# A helical minibinder against a SUI1 domain

How do you get a helix to hold on to the exposed face of a beta sheet? This site mixed greasy side chains with charges, amides and bare glycine backbone, so a binder had to cover the nonpolar surface without leaving polar groups stranded. Our target was a SUI1 domain-containing protein from Bacteroidota, and the sequence may represent just one domain of it.

Target: MKKRPLSGLGGLVYSTNKNIGTEREPATLPPQQQDLRIHLDRLGGNKTVTRITGFVGKPADLDDLGRTLKSKCGVGGNTKDGVILLQGDHRDKVLAFLTEKGYKAKKAGG

The starting design was a minibinder of 76 residues: SEREIESLPDSLQFALYDFYFFYKQYRRRGLSAAAAIAAVAADSDDALMRSPSFVRYFRRNLRTIDRMFGGNDDDD

Predicted complex (target, then binder):
Amino acid sequence: MKKRPLSGLGGLVYSTNKNIGTEREPATLPPQQQDLRIHLDRLGGNKTVTRITGFVGKPADLDDLGRTLKSKCGVGGNTKDGVILLQGDHRDKVLAFLTEKGYKAKKAGG
Amino acid sequence: SEREIESLPDSLQFALYDFYFFYKQYRRRGLSAAAAIAAVAADSDDALMRSPSFVRYFRRNLRTIDRMFGGNDDDD
Repeated sequence: MKKRPLSGLGGLVYSTNKNIGTEREPATLPPQQQDLRIHLDRLGGNKTVTRITGFVGKPADLDDLGRTLKSKCGVGGNTKDGVILLQGDHRDKVLAFLTEKGYKAKKAGG
Repeated sequence: SEREIESLPDSLQFALYDFYFFYKQYRRRGLSAAAAIAAVAADSDDALMRSPSFVRYFRRNLRTIDRMFGGNDDDD
């Protein structure tokens, strides 16, 4: 059985996080090549979260997009691992903004 | 209880959901609950989510939080 090129590292001892700036991150896809999904999660007590998934690109670019969405919606939020979380139900505003910027995006489930 | 969590300020409920969302990602990768909680706290830039009191609250209420927020899981 071959091909376990990096599995032995398991994110354990070797400090791969010390990579220099030439590390191979996936290039950020152009907006039209993204396939973003906008979800609404319900927390109970009429509380909601808008969750954007499907972003492919550098973490810094995800952070930029998330920061912009937080500002446009006027809410707190978090970005990580291709996901943007925004407090509240802002699906329509998010969809309009992403579409205006050329992203391929749609609301999940409808 | 779910009612107690639902009565928390909106920002705190969001923080619990945010923490839970990434906790589940670590759990799906095979981490134990304790390790997943530790990993989420360590990765957070939010002082609240890194605080021991927040982490302890999450851990103590994990079963309830899982019941409340787990229904939002989408496989697609």

Bear in mind that every structure and every effect on binding here was computed, and none was measured.

## Helix 2 across the sheet

We began with D to Y at position 18, on the binder's second helix. The aspartate had hydrogen-bonded to target N78 and rested against N78 and L85. The predicted verdict was affinity-enhancing, and this design became the current lead. Tyrosine lay over target G77, N78 and L85 and hydrogen-bonded to Q87. Nearby, binder F14 traded target G77 and L85 for L43, while binder F21 picked up L85. A glycine leaves its backbone uncovered, so a flat ring with a polar tip plausibly suited this spot.

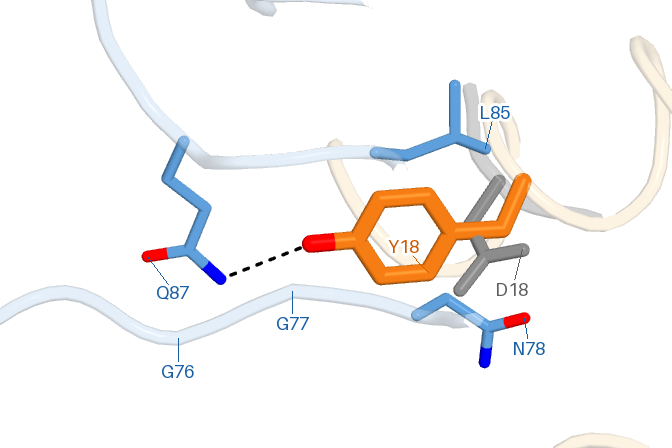
D to Y at position 18, with the old side chain in gray, the new one in orange, and target residues including G77, N78, L85 and Q87 in blue. In every panel, a dashed line is a polar contact in that particular model; only those that persist from model to model count as bonds in the text.

Next came F to Q at position 14, where the ring had sat among target L43, K47, V49 and Q87. Per the model, binding moved sharply downward from the current lead, which we kept. The variant could not be placed on the target with any confidence, so I can only infer that this largely nonpolar patch needed the ring.

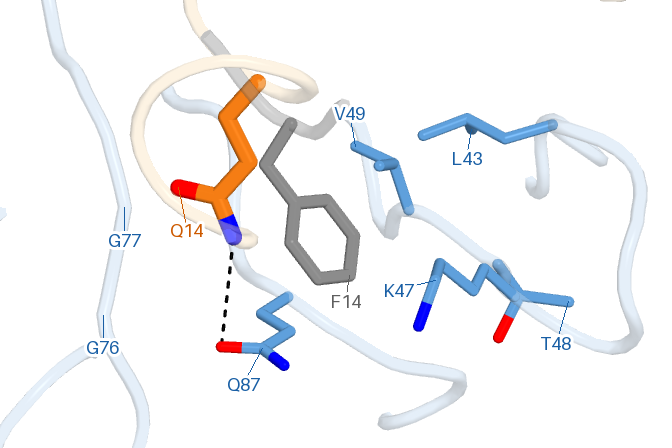
F to Q at position 14, near target L43, K47, V49 and Q87.

## Helix 1 and the glycine turn

The third step was E to L at position 6, on helix 1. The glutamate had touched target G44 and G45 at the start, but had no consistent partner in the current lead. The prediction was stronger binding, and the leucine was carried forward. It settled against target G44, probably because a nonpolar side chain can cover backbone without the cost of stripping water from a charge.

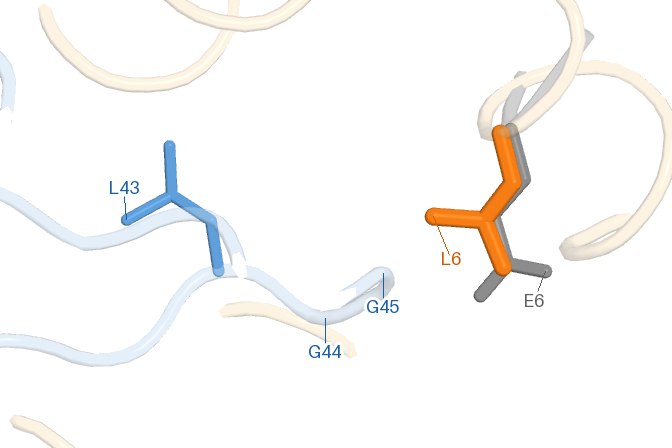
E to L at position 6, beside target L43, G44 and G45.

## Around the target's N78 strand

Then we had Y to M at position 18, replacing the ring that covered target G77, N78 and L85 and bonded to Q87. The computed call was strongly affinity-reducing, so tyrosine stayed. Methionine reached target G77 and L85 but neither N78 nor Q87. Binder Y17 also lost target L85, although binder R29 gained a salt bridge to target D81. Grease alone was apparently not enough.

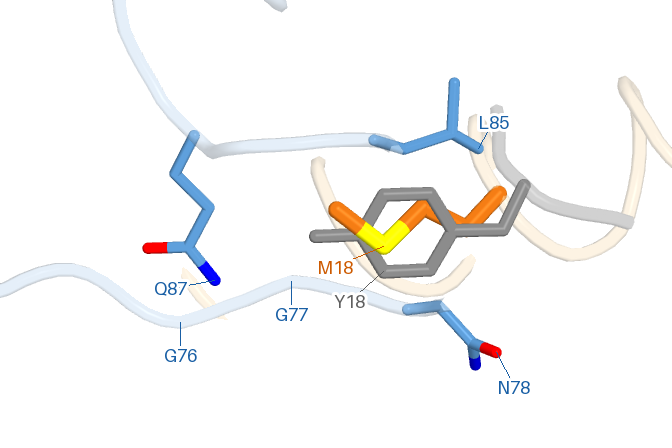
Y to M at position 18, with target G77, N78, L85 and Q87.

What about Y to Q at position 18, putting an amide in place of the same ring and its bond to target Q87? Modelled binding fell far below the current lead, and the change was dropped. Glutamine hydrogen-bonded to target N78 and touched L85. Binder F14 exchanged target L43 and K47 for G77 and L86, and the salt bridge from binder R29 appeared again. My reading is that tyrosine supplied both a broad face and the reach to target Q87, which neither flexible replacement matched.

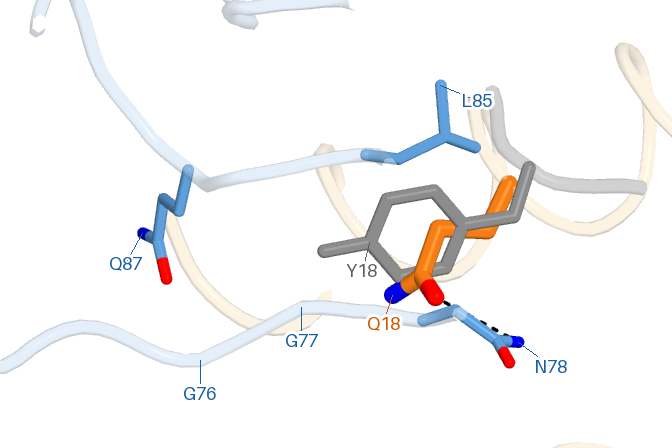
Y to Q at position 18, with target G77, N78, L85 and Q87.

One helical turn along came F to W at position 22. The phenylalanine had leaned on target K80 and L85. On this prediction, the change made binding stronger, and it joined the current lead. Tryptophan contacted target K80, D81 and V83 and hydrogen-bonded to N78. The likely advantage was a wider ring carrying an NH donor, which phenylalanine lacks.

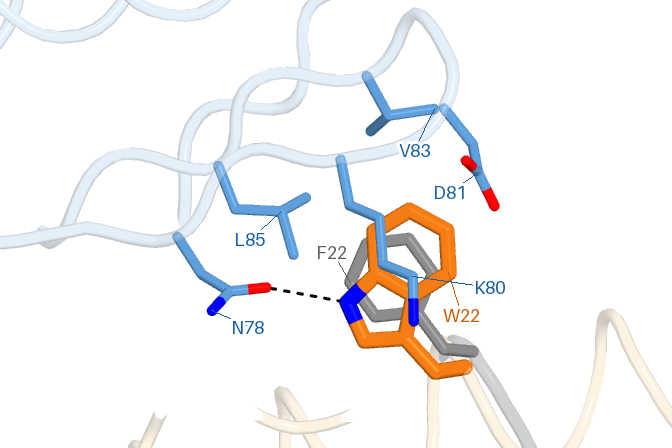
F to W at position 22, among target N78, K80, D81, V83 and L85.

## The patch around target L43 and V49

Step seven was Y to V at position 17. This tyrosine had stretched across target D41, L43, V49 and L85, with a hydrogen bond to D41. The model marked the change as heavily affinity-reducing, and we kept tyrosine. Valine touched only target L43, and the binder shifted, pulling its L6, D10 and F14 away from target G44, K47 and L43, respectively. A short, branched side chain presumably could not span the patch, and it had no hydroxyl to offer the aspartate.

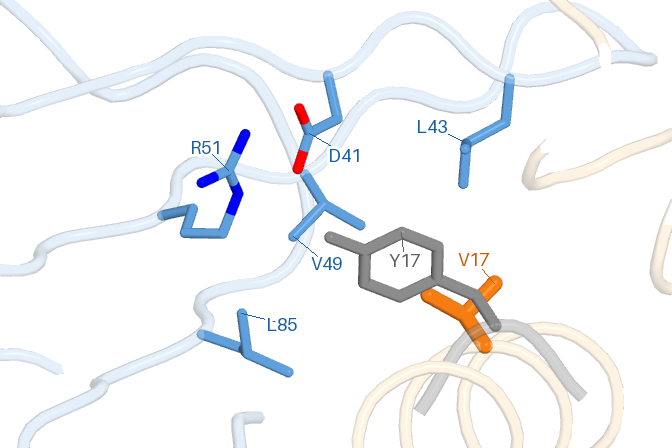
Y to V at position 17, facing target D41, L43, V49, R51 and L85.

We then came to F to Y at position 14, adding a hydroxyl to the ring that met target L43, K47, V49 and Q87. Predicted binding moved neither up nor down to speak of, so phenylalanine remained. Tyrosine had the same partners, suggesting that the ring did the work and the hydroxyl was simply tolerated.

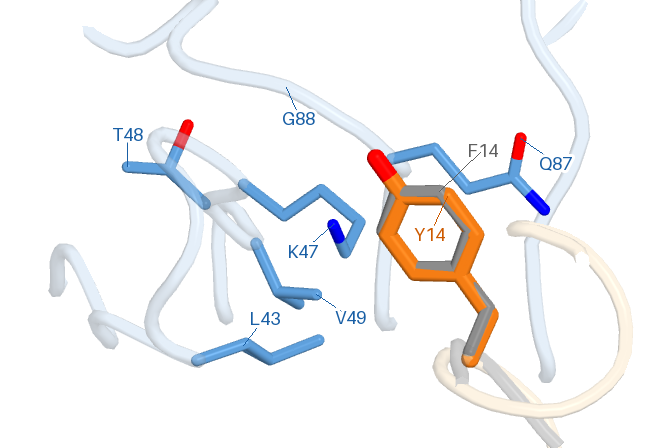
F to Y at position 14, with target L43, K47, V49 and Q87.

## Along the length of helix 2

Near the start of this helix came S to D at position 11, where serine had no regular contact with the target. The prediction left binding about the same, and the current lead stood. Aspartate found no steady partner either, which probably explains why its charge mattered so little.

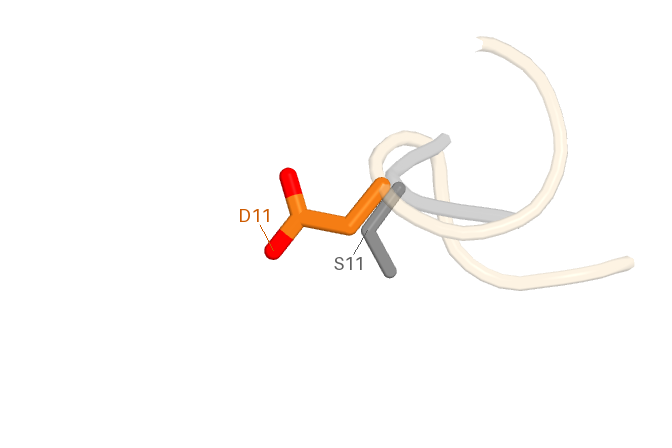
S to D at position 11, with no target residue near enough to draw.

Farther along was Y to E at position 26, whose ring had only grazed target K80. The computed verdict was roughly affinity-neutral, and the change was not adopted. Glutamate made no lasting contact. Notice that placing an acid near a lysine did not guarantee a salt bridge.

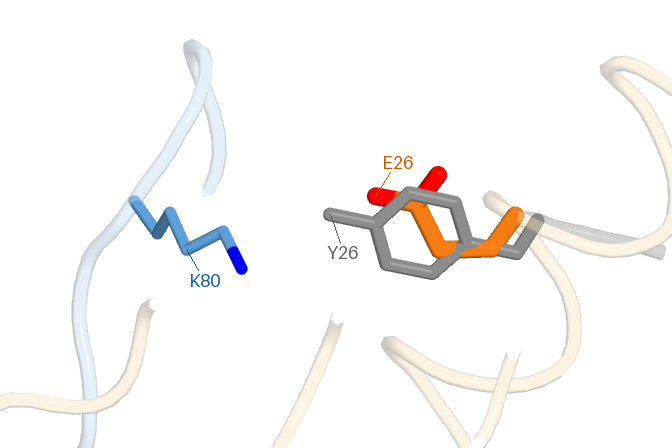
Y to E at position 26, with target K80.

Step eleven, Y to D at position 18, put the original residue back in place of the ring that lay on target G77, N78 and L85 and bonded to Q87. Per the model, binding moved downward from the current lead, so tyrosine stayed. Aspartate recovered its hydrogen bond to target N78 and its contact with L85, but the binder shifted. Binder F14 slid from target L43 and K47 to G77 and L85, and binder Q13 lost a hydrogen bond to target K47. This mirrored the first step, suggesting that tyrosine also helped seat its neighbours.

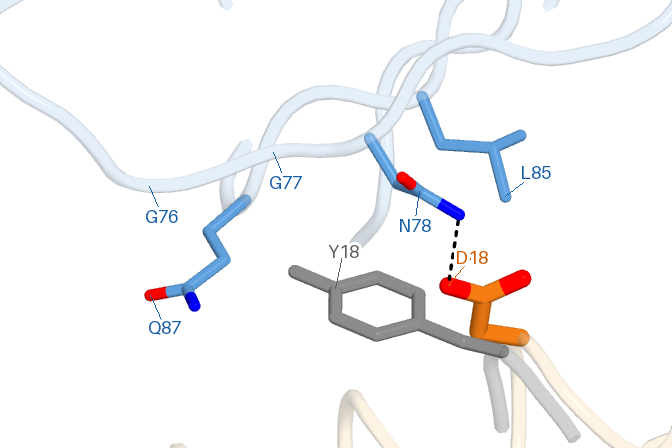
Y to D at position 18, with target G77, N78, L85 and Q87.

## The target hairpin from D41 to V49

Back on helix 1, we had L to N at position 6, where leucine had rested on target G44. On this prediction binding was weaker, and we retained leucine. Asparagine merely brushed target L43, G44, G45 and K47, and binder Q13 lost its hydrogen bond to target K47. Like the earlier glutamate, this polar side chain seemed less inclined to settle on the turn.

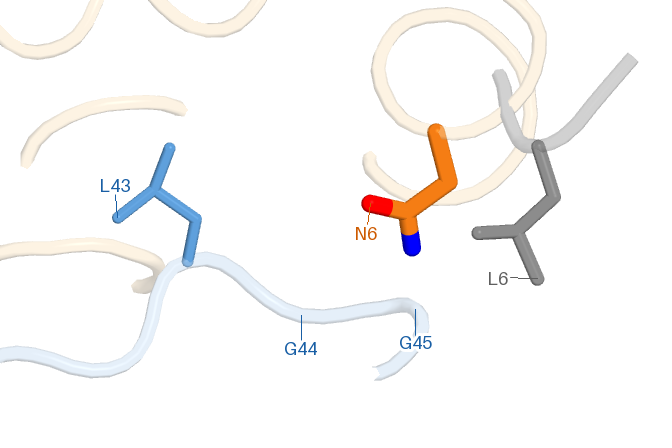
L to N at position 6, beside target L43, G44 and G45.

On helix 4 came F to W at position 69, where the ring had touched target L43. The model's call was essentially affinity-neutral, leaving phenylalanine in place. Tryptophan kept that contact and added a hydrogen bond to the same residue's backbone, while binder Y17 lost target L85. Perhaps the gain and the loss cancelled.

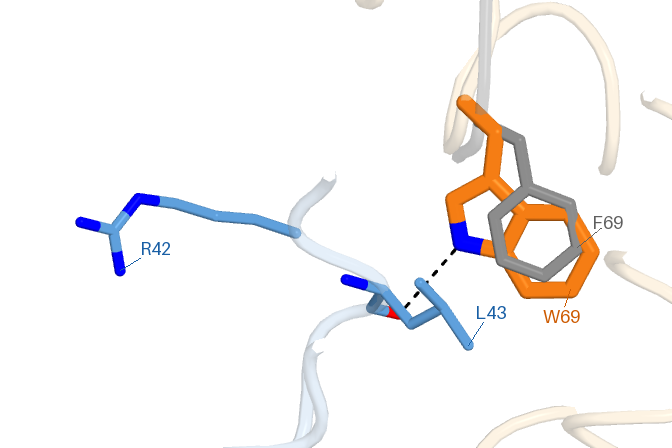
F to W at position 69, next to target R42 and L43.

Then came F to E at position 14, exchanging the ring against target L43, K47, V49 and Q87 for an acid. Computed binding dropped steeply, and the current lead was unchanged. Glutamate held only target Q87, to which it hydrogen-bonded. Binder Y18 lost its own bond to that residue, binder Q13 its bond to target K47, and binder Y17 its contact with target L85. The acid probably left nonpolar surface uncovered while competing for a neighbour's partner.

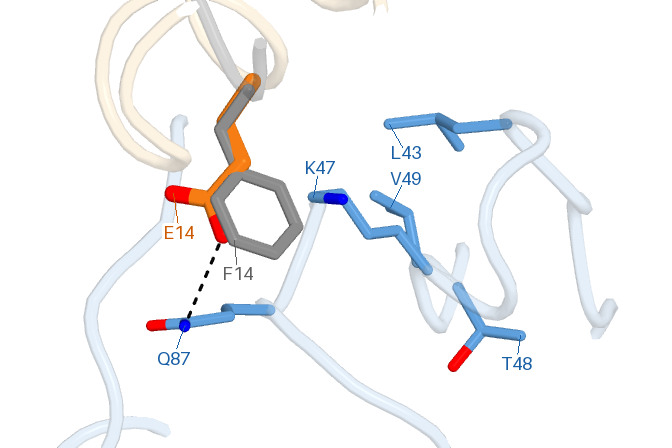
F to E at position 14, with target L43, K47, V49 and Q87.

## Beside the target's D81 loop

Step fifteen was R to P at position 29, in helix 2, where arginine had made only glancing contact with target D81. The prediction was weaker binding, so arginine stayed. Proline had no steady contact, and so small a difference hardly explains the result. Since proline lacks a backbone NH, it may have disturbed the helix.

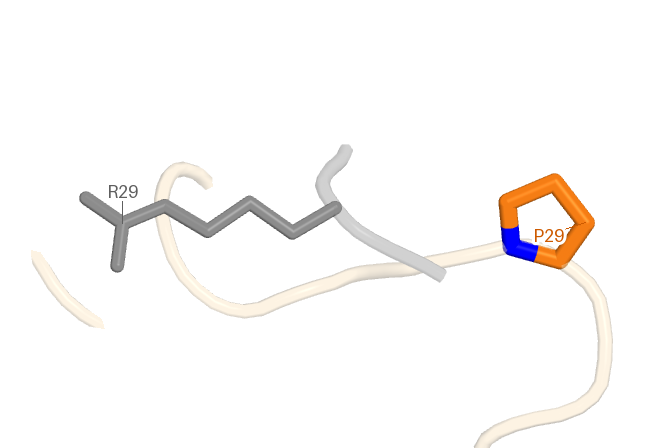
R to P at position 29, with the old binder overlaid on the new pose and no target residue close enough to draw.

## The strands of the target hairpin

We moved to N to Y at position 72, on helix 4. Asparagine had touched target D41 and hydrogen-bonded to the backbone of R42. The predicted verdict was strongly affinity-reducing, and asparagine remained. Yet tyrosine preserved those interactions and also lay against target R42, so the contacts do not account for the loss. Its bulk may have been awkward at the edge of the sheet.

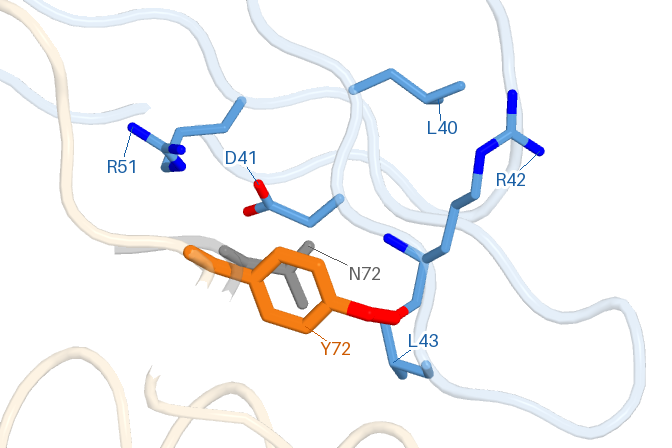
N to Y at position 72, with target L40, D41, R42, L43 and R51.

Now consider F to G at position 14, which removed the side chain lying among target L43, K47, V49 and Q87. Per the model, binding moved far downward, and we kept the current lead. Glycine had no stable contact, and binder Q13, Y17 and Y18 lost the same interactions as with glutamate. That suggests the missing ring was enough to unsettle them, without any competing charge.

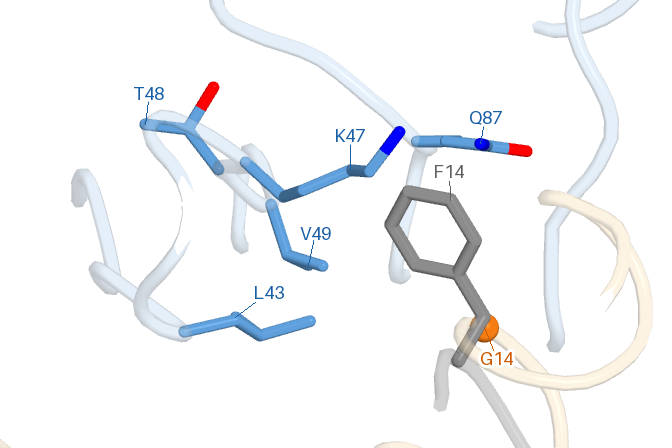
F to G at position 14, with target L43, K47, V49 and Q87.

## The interface as a whole

The best design carried D to Y at position 18, E to L at position 6 and F to W at position 22. It was predicted to bind far better than the starting design, and its interface was modelled with confidence.

Final design: SEREILSLPDSLQFALYYFYFWYKQYRRRGLSAAAAIAAVAADSDDALMRSPSFVRYFRRNLRTIDRMFGGNDDDD

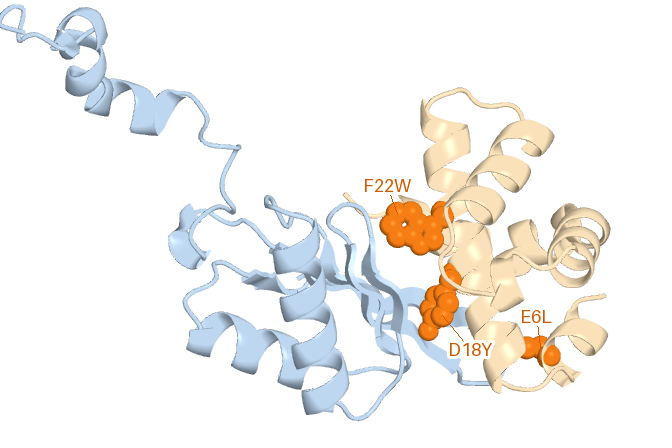
The final complex, with the target in pale blue, the binder in pale orange and the side chains that differ from the start as orange spheres.

So what did this target want? The predictions favored an aromatic face on helix 2. Position 14 needed a ring, F or Y, over target L43 and V49. Tyrosines at 17 and 18 covered the sheet while bonding to target D41 and Q87, respectively, and tryptophan at 22 combined packing with a bond to target N78. At the margins, the model preferred leucine at 6 against the glycine turn and the compact asparagine at 72, and accepted either F or W at 69. Binder F21 and the salt bridges from binder D10 and D43 to target K47 and K80 also belonged to the interface, though they were never varied.

The predictions argued against nonaromatic replacements at 14, 17 and 18, a polar residue at 6, proline at 29 and a bulky ring at 72, while acids at 11 and 26 bought nothing. An extra hydrogen bond was not enough by itself. On this sheet, the model favored broad rings lying close to the surface, with polar groups placed to meet the target's own.